# Reading a nanobody interface on UPF0122 protein PNBC_05055, one change at a time

Target, UPF0122 protein PNBC_05055: MSQEDRLEKTNRINLLFDFYEHLLTEKQQTFLKYYFHDDFSLGEIAAEFKISRQAVYEHIKRAEQVLDMYEEKLNLLQKYDRRMEELEQLRQLVLTAVVLAEDKQNMITILDRLQVYE

Starting binder, a nanobody (the first parent): QVQLVESGGGLVQAGGSLRLSCAASESIFSAYSMGWFRQAPGPEREFVATISRIDGSTYYRNSVKGRFTISRDNAKNTVYLQMNNMKPEDTAVYYCAALRFSRRQYGYLVFYWGQGTQVTVSS

Predicted complex (target, then binder):
Amino acid sequence: MSQEDRLEKTNRINLLFDFYEHLLTEKQQTFLKYYFHDDFSLGEIAAEFKISRQAVYEHIKRAEQVLDMYEEKLNLLQKYDRRMEELEQLRQLVLTAVVLAEDKQNMITILDRLQVYE
Amino acid sequence: QVQLVESGGGLVQAGGSLRLSCAASESIFSAYSMGWFRQAPGPEREFVATISRIDGSTYYRNSVKGRFTISRDNAKNTVYLQMNNMKPEDTAVYYCAALRFSRRQYGYLVFYWGQGTQVTVSS
Repeated sequence: MSQEDRLEKTNRINLLFDFYEHLLTEKQQTFLKYYFHDDFSLGEIAAEFKISRQAVYEHIKRAEQVLDMYEEKLNLLQKYDRRMEELEQLRQLVLTAVVLAEDKQNMITILDRLQVYE
Repeated sequence: QVQLVESGGGLVQAGGSLRLSCAASESIFSAYSMGWFRQAPGPEREFVATISRIDGSTYYRNSVKGRFTISRDNAKNTVYLQMNNMKPEDTAVYYCAALRFSRRQYGYLVFYWGQGTQVTVSS
């Protein structure tokens, strides 16, 4: 079990949402944004949409299940996480390497671009 | 070897204020967004506040909005958490973190953690 097992469930859902937002229905997107992104309570959401707290809960749970299904099939978060971890390890090797200063800066610039575009 | 160095924790009375500091190496500070997390007894560290490397945007856990302020001093490679009007529920070990936001910035990945500093709010 990794350090990710200690992070809030909210962050995991937000990471999945980052990859899969546009594969969700508009309704699913809305409920996840209110609850996980904007930190509204079930009661606050229920009042906003004039439905019961239990109905809000069921919508949110279904949306979470859909996100988990896409990740199970596509693994975009898992791949992103692994790639970022490996790039960070490479960055640390570059920072401690005995190389010309210009080469070190060029390598860091490339790493910065790789970590931004993914 | 030492990536993030935290200071400023301690004991404070309810309603009081405390300022946490986190010094980072230049390589970390220039490459990562910074944040504060906390852990009360239990398995999870929870988000408190983050400040974006790119545009300085700040984000706060809802329960600390209006009471806590995160800021960064680029000249000193230091990030701060000013905690005002503190409550007993703010009692936790506070961790400085170096992180990157996901592409659409809904989530984050933490790459480095500080050692943690205890903050205790007495009633």

Every structure and every binding outcome below is a computer prediction; nothing here has been measured at the bench. Residues are counted straight along each chain as shown, not by an antibody numbering scheme.

## 1. G107N

Position 107 of the binder is a glycine in CDR3, one of the nanobody's binding loops. This round gives it an asparagine side chain. How would you tag the G107N variant against the parent: better, worse or tie?

Result: Worse, and by a large margin in the prediction. The parent stays as it is.

In the parent, G107 only grazes the target's N11, N14 and L15. With N107 the model no longer settles on a reliable placement of the binder, so there are no new contacts to read. Glycine has no side chain, and the likely reason for the drop is that this spot has little room for one.

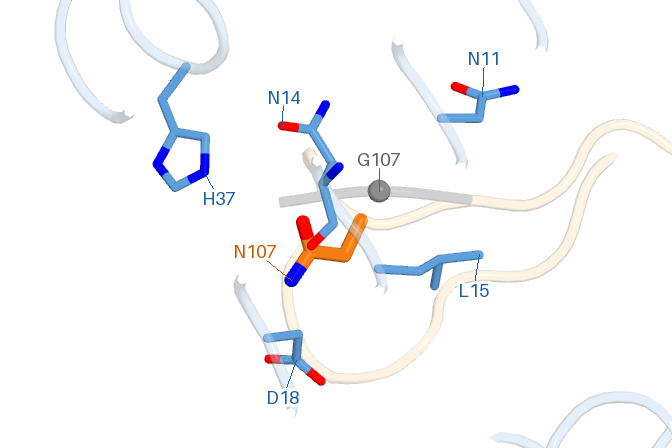
Close-up of G107N, with the old side chain in gray, the new one in orange and the target's N11, N14, L15, D18 and H37 in blue. The close-ups each come from a single predicted structure, whose polar contacts are dashed; the text counts only contacts that most of the models share.

## 2. Y106Q

The next change is one residue back in CDR3, where tyrosine gives way to glutamine, which is polar but has no ring. Is Y106Q good or bad for binding?

Result: Bad, with a large predicted loss. The parent is unchanged.

In the parent, Y106 is a busy residue. Its backbone hydrogen-bonds to the target's N14, while its side chain lies against N14, F17, D18, E21 and H37 and also hydrogen-bonds to E21. The model finds no dependable pose for the glutamine variant, so the fate of each contact can't be traced. The loss of a large aromatic side chain from a crowded contact point is a plausible cause.

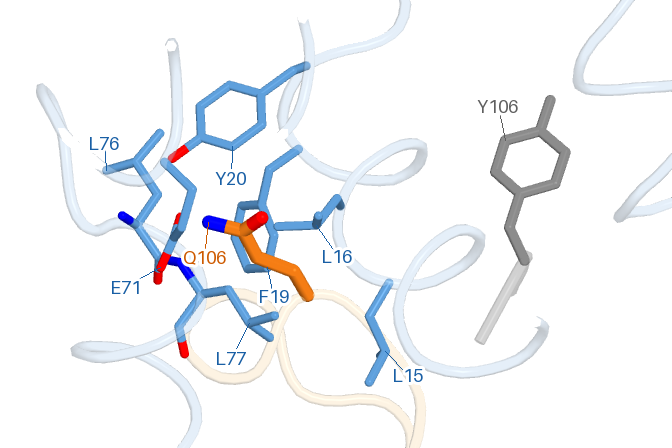
Close-up of Y106Q, with the variant laid onto the earlier design's pose and the target's L15, L16, F19, Y20, E71, L76 and L77 drawn.

## 3. R104N

Position 104, also in CDR3, holds an arginine. This change replaces its long, positively charged side chain with a short, neutral, polar one. Does R104N represent an improvement in predicted binding to the target?

Result: Yes, a plain improvement in the prediction. R104N is carried forward, and the design that contains it is the new parent.

Before the change, R104 forms a salt bridge with the target's E21, a hydrogen bond to H22 and a backbone hydrogen bond to D18. Afterwards, N104 keeps the backbone bond and the contact with D18, and its side chain now hydrogen-bonds to the backbone of N14. The links to E21 and H22 are gone, as is a hydrogen bond from the binder's S102 to D18. On paper that is a net loss of contacts, so counting them doesn't explain the gain. Perhaps a short polar group simply fits better here than a long charged one.

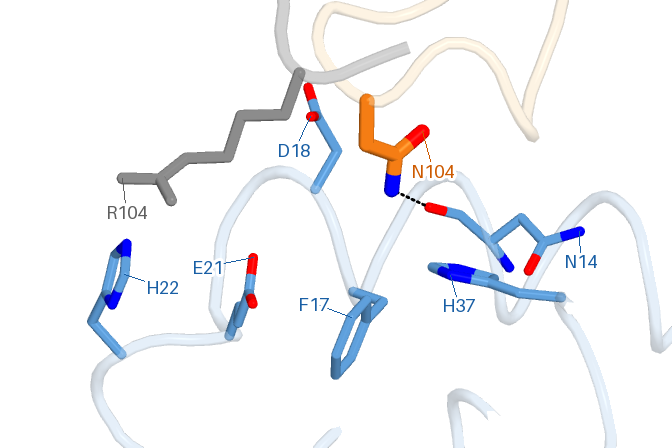
Close-up of R104N, with the target's N14, F17, D18, E21, H22 and H37 drawn.

## 4. L109K

Leucine 109, further along CDR3, becomes lysine, so a greasy side chain is exchanged for a positively charged one. Better, worse or tie?

Result: Tie. The two designs are predicted to bind about equally well, and the parent is kept.

L109 rests against the target's Y80 and M84. K109 gives up that greasy contact and forms salt bridges with D81 and E85 instead. The likely reading is that one kind of contact pays for the other, since acidic residues sit right beside the greasy patch.

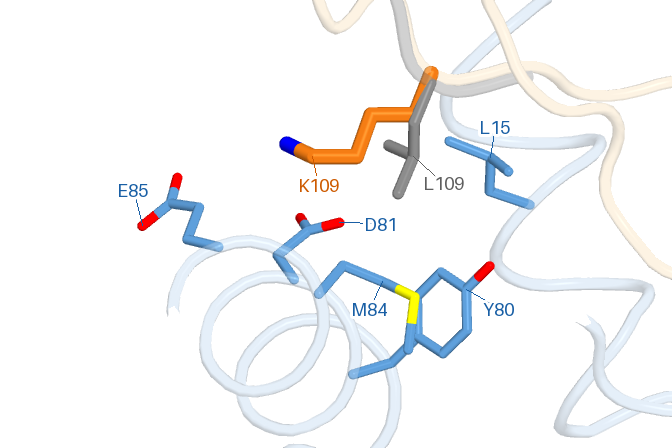
Close-up of L109K, with the target's L15, Y80, D81, M84 and E85 drawn.

## 5. Y108N

Here the CDR3 tyrosine at 108 is swapped for asparagine, which is smaller and has no ring. Good or bad for predicted binding?

Result: Bad, and heavily so in the prediction. The parent stays.

Y108 sits against the target's N11 and also hydrogen-bonds to it through its backbone. Once asparagine is in place, the model can't put the binder on the target with any confidence. The missing aromatic surface is the likeliest culprit, because asparagine offers polarity but little bulk.

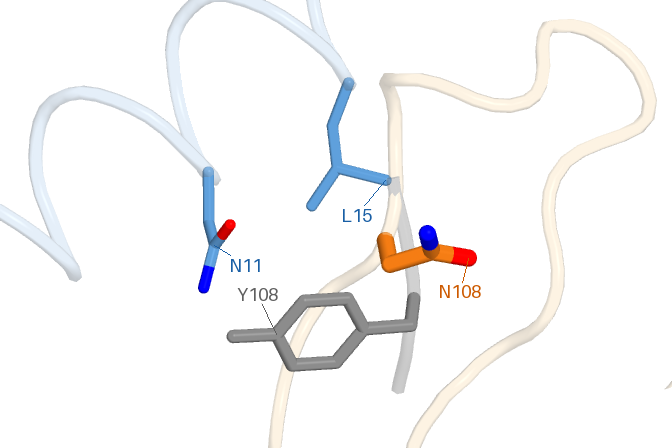
Close-up of Y108N, with the target's N11 and L15 drawn.

## 6. F101L

Phenylalanine 101 in CDR3 becomes leucine, which is still greasy but smaller and not aromatic. Does the F101L variant improve predicted binding to the target?

Result: Yes, it is predicted to be better. The parent now carries F101L along with R104N.

Neither side chain does much at the interface: F101 has a faint contact with the target's E118, and L101 has an equally faint one with Y80. The visible differences are elsewhere, where the binder's I54 now meets the target's V116 and its N62 meets D39. These may contribute, but the contacts at 101 itself don't account for the gain.

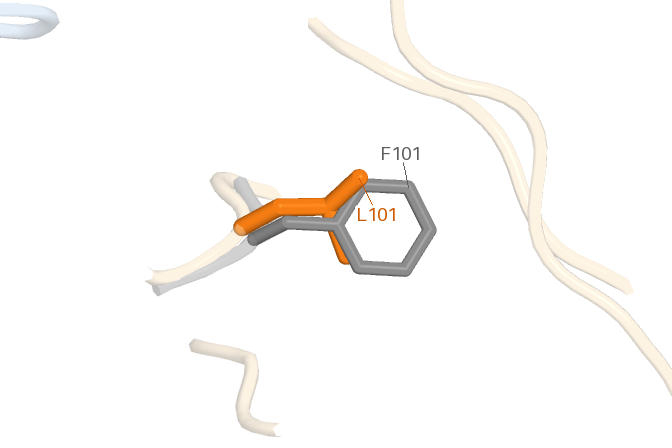
Close-up of F101L, where no target residue is close enough to be drawn.

## 7. R100Y

Arginine 100 in CDR3 becomes tyrosine, trading a positive charge for an aromatic ring. Tag the R100Y variant: better, worse or tie?

Result: Worse, according to the prediction. The parent holds.

R100 has a mixed position. It hydrogen-bonds to the target's Q115 and lies against it, yet it is also near R91, which carries the same charge. Tyrosine removes that repulsion and still touches Q115, but the hydrogen bond is lost. It seems the bond is worth more than the relief from like charges.

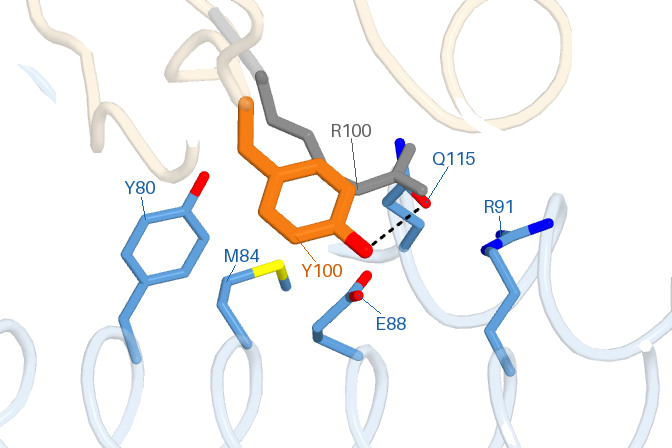
Close-up of R100Y, with the target's Y80, M84, E88, R91 and Q115 drawn.

## 8. Y108W

Back at position 108, tyrosine is replaced by tryptophan, which is larger and still aromatic. Is this change good or bad for binding?

Result: Bad; binding is predicted to be weaker, though the fall is smaller than with asparagine at this position. The parent remains.

W108 keeps the backbone hydrogen bond to the target's N11 and the contact with that residue, then adds L7. The binder's framework residue R45 reaches L7 as well. The contact list therefore grows while the prediction gets worse, and the contacts don't say why. Tryptophan's extra size may be more than this spot takes comfortably.

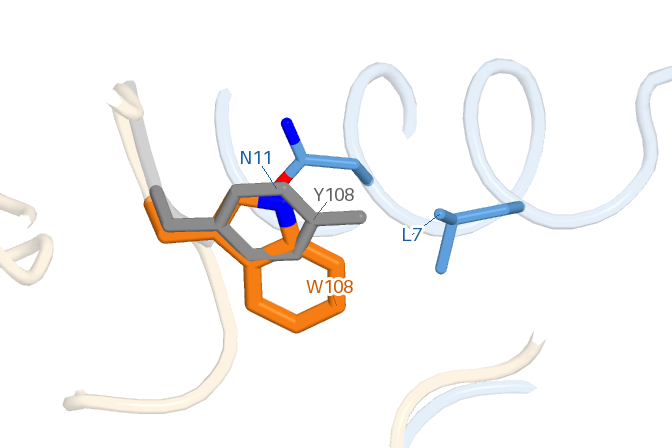
Close-up of Y108W, with the target's L7 and N11 drawn.

## 9. Y32R

This change moves to CDR1, another of the binding loops, and puts arginine in place of tyrosine 32. Does Y32R represent an improvement in predicted binding?

Result: No, it is a large predicted regression. The parent is kept.

Y32 hydrogen-bonds to the target's E88, and R32 replaces that with a salt bridge to the same residue. Other contacts shift too. The binder's R53 pairs with D112 but comes near the like-charged R91, while R100 pairs with D81 and drops its hydrogen bond to Q115. N62 also loses D39. Several new charge pairs don't rescue the design, which suggests that an aromatic ring at 32 matters more than a charge facing E88.

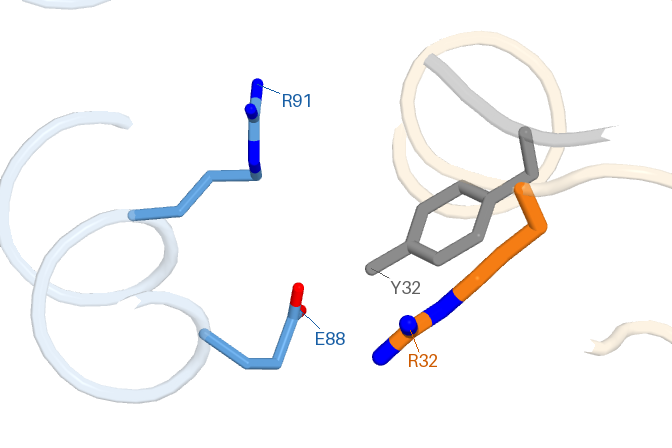
Close-up of Y32R, with the target's E88 and R91 drawn.

## 10. Y106T

Tyrosine 106 in CDR3 is changed again, this time to threonine, a small side chain. How do you tag it: better, worse or tie?

Result: Worse in the prediction, but less severely than glutamine at the same position. The parent stays.

In the current parent, Y106 makes a backbone hydrogen bond to the target's N14 and lies against N14 and H37. T106 still does all of this by name. One contact disappears elsewhere, between the binder's I54 and the target's V116. A small side chain can cover less of the target than a tyrosine, which probably explains some of the loss.

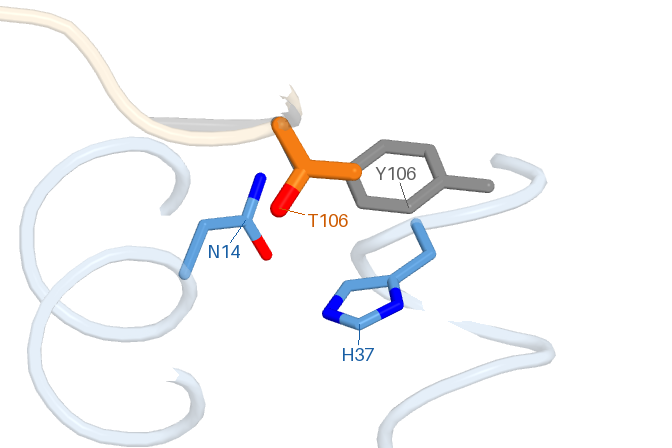
Close-up of Y106T, with the target's N14 and H37 drawn.

## 11. L101V

Leucine 101, brought in by an earlier round, is trimmed to valine. Good or bad for binding?

Result: Bad; the variant is predicted to bind less well. The parent keeps L101.

L101 has only its faint touch on the target's Y80, and V101 has no lasting contact at all. Meanwhile the side chain of the binder's N62 picks up a hydrogen bond to the backbone of D38. These small differences don't really explain the result. What can be said is that leucine is predicted to do better here than either the larger phenylalanine or the smaller valine.

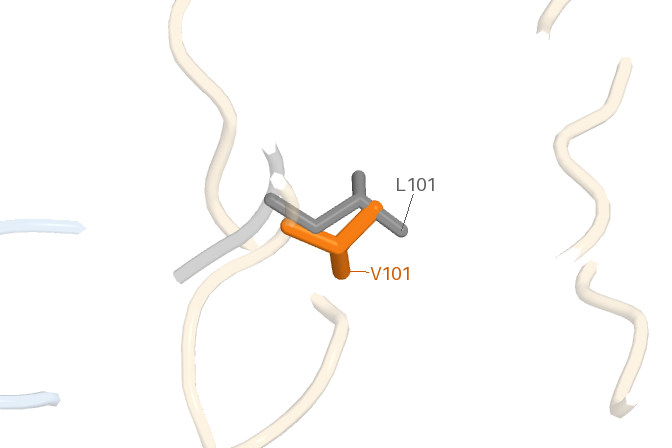
Close-up of L101V, where no target residue is close enough to be drawn.

## 12. L109Q

Position 109 in CDR3 gets glutamine in place of leucine, a polar side chain without a charge. Does L109Q improve predicted binding to the target?

Result: No, it is a predicted step back. The parent is unchanged.

L109 nestles against the target's Y80 and M84, whereas Q109 manages only a light touch on M84. Compare this with lysine, which came out level by pairing with acidic neighbors. Glutamine is neither greasy enough to replace leucine nor charged enough to form a salt bridge, and that is the likely weakness.

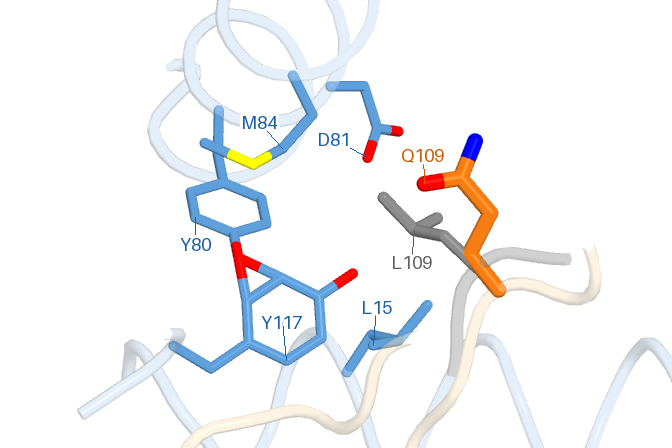
Close-up of L109Q, with the target's L15, Y80, D81, M84 and Y117 drawn.

## 13. G107M

Glycine 107 in CDR3 is given a methionine side chain, long, flexible and greasy. Better, worse or tie?

Result: Worse, with a large predicted drop. The parent keeps its glycine.

G107 lightly touches the target's N11, N14 and L15, and the methionine variant has no pose the model trusts. Asparagine ended the same way, so a change from polar to greasy doesn't help. Size looks like the common problem.

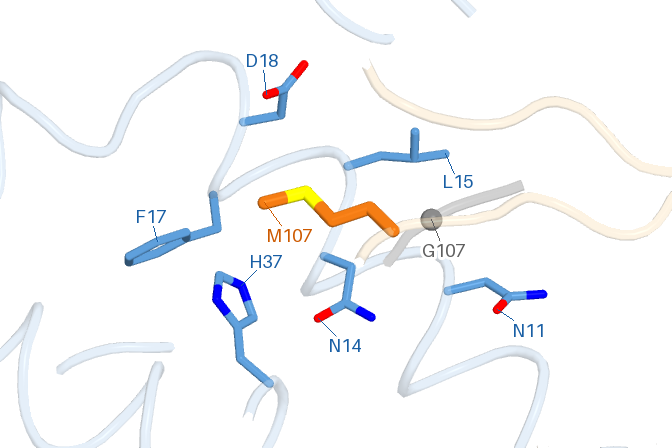
Close-up of G107M, with the target's N11, N14, L15, F17, D18 and H37 drawn.

## 14. N104R

This round puts arginine back at CDR3 position 104, now in a parent that also carries F101L. Is N104R good or bad for binding?

Result: Bad, by the prediction. N104 stays in the parent.

N104 sits against the target's D18 and hydrogen-bonds to it through its backbone. R104 keeps that backbone bond, touches F17 and regains the salt bridge with E21. As in the earlier round at this position, the salt bridge doesn't make arginine the better choice. The short polar side chain is favored in both directions of the swap.

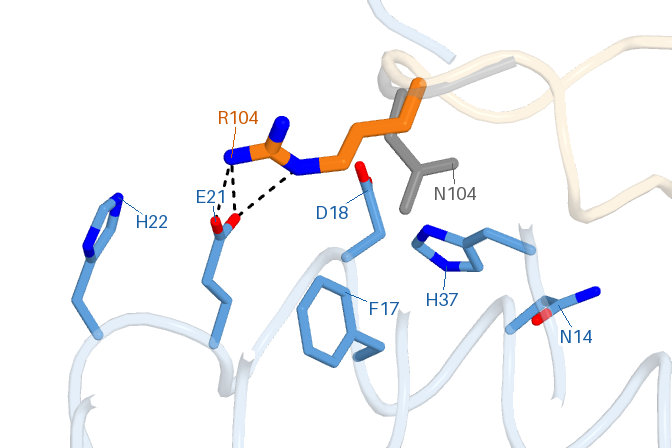
Close-up of N104R, with the target's N14, F17, D18, E21, H22 and H37 drawn.

## 15. Y108T

Tyrosine 108 in CDR3 becomes threonine, small and polar. Does the Y108T variant represent an improvement in predicted binding?

Result: No, it is a large predicted regression. The parent stays.

T108 keeps the backbone hydrogen bond to the target's N11 and adds one from its side chain. Elsewhere, the binder's S27 gains contact with L95, and I54 loses V116. An extra hydrogen bond evidently doesn't make up for the tyrosine, whose broad aromatic surface is the likely loss.

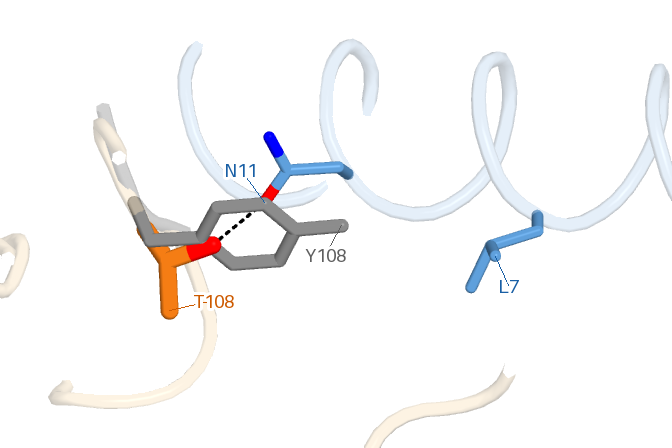
Close-up of Y108T, with the target's L7 and N11 drawn.

## 16. G107Y

Glycine 107 in CDR3 is replaced by tyrosine, a large aromatic residue. Tag it: better, worse or tie?

Result: Worse, again by a wide predicted margin. The parent is unchanged.

The glycine's slight contacts with the target's N11, N14 and L15 give way to a model with no trustworthy placement. Polar, greasy and aromatic side chains have now all failed here in the predictions, which fits the idea that the site has no space to spare.

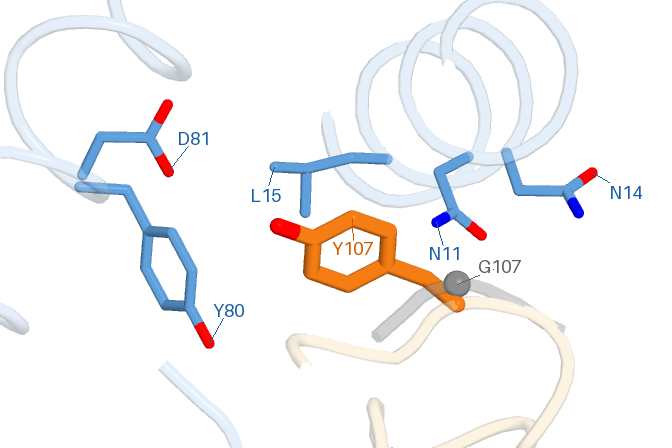
Close-up of G107Y, with the target's N11, N14, L15, Y80 and D81 drawn.

## 17. Y32F

Tyrosine 32 in CDR1 becomes phenylalanine, so the ring stays and its hydroxyl group goes. Good or bad for binding?

Result: Good; the change is predicted to improve binding. Y32F joins the parent.

Y32 hydrogen-bonds to the target's E88. F32 can't do that, but its ring lies against the same residue, and the backbone of the binder's S27 gains a hydrogen bond to R91. Together with the failure of arginine here, this suggests that the ring is the valuable part and the hydroxyl is dispensable.

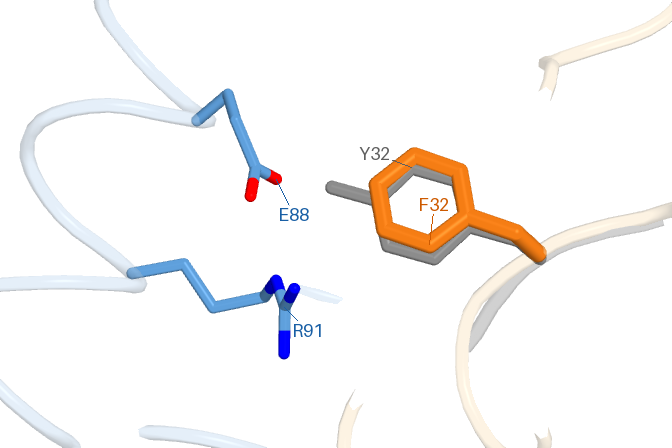
Close-up of Y32F, with the target's E88 and R91 drawn.

## The best design

The best design overall is the last parent, which carries R104N + F101L + Y32F. It is predicted to bind far better than the starting nanobody, and its modelled interface is a confident one.

Final binder: QVQLVESGGGLVQAGGSLRLSCAASESIFSAFSMGWFRQAPGPEREFVATISRIDGSTYYRNSVKGRFTISRDNAKNTVYLQMNNMKPEDTAVYYCAALRLSRNQYGYLVFYWGQGTQVTVSS

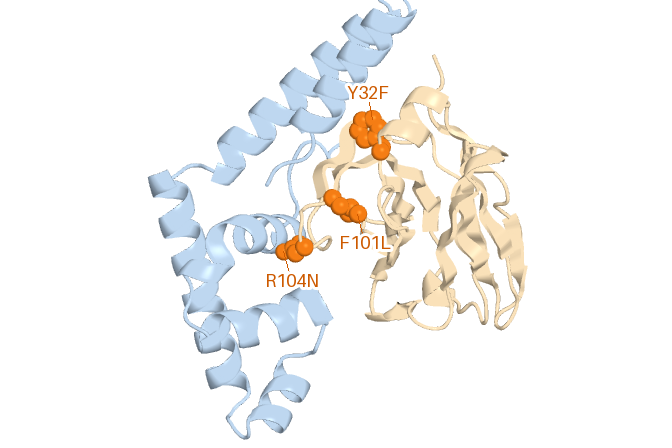
The whole final complex, with the target in pale blue, the binder in pale orange and the side chains that differ from the start shown as orange spheres.

## What this target wants from a binder

The predictions favor a CDR3 that lies closely along the target's N11, N14 and D18. Position 107 should stay glycine, as all three side chains tried there were heavily penalized. Positions 106 and 108 each favor tyrosine: smaller replacements lose ground at both, and at 108 the larger tryptophan does too. Position 104 favors short, polar asparagine over arginine, even though arginine can reach E21.

Next to the target's Y80 and M84, position 109 favors a greasy leucine. Lysine is a reasonable alternative because D81 and E85 are close by, though it was tried only before F101L and Y32F were in place. Uncharged glutamine is a poorer choice. Position 100 favors arginine over tyrosine, apparently for its hydrogen bond to Q115. Position 101 favors leucine, for reasons the contacts don't reveal.

In CDR1, position 32 favors a plain aromatic ring against E88, not a positive charge.

The things to avoid are bulk at 107, the loss of the rings at 32, 106 and 108, and the assumption that an added salt bridge or hydrogen bond must help. Other residues in the modelled interface, such as R103 beside D18 and Y112 beside E88, were never varied, so their importance remains open.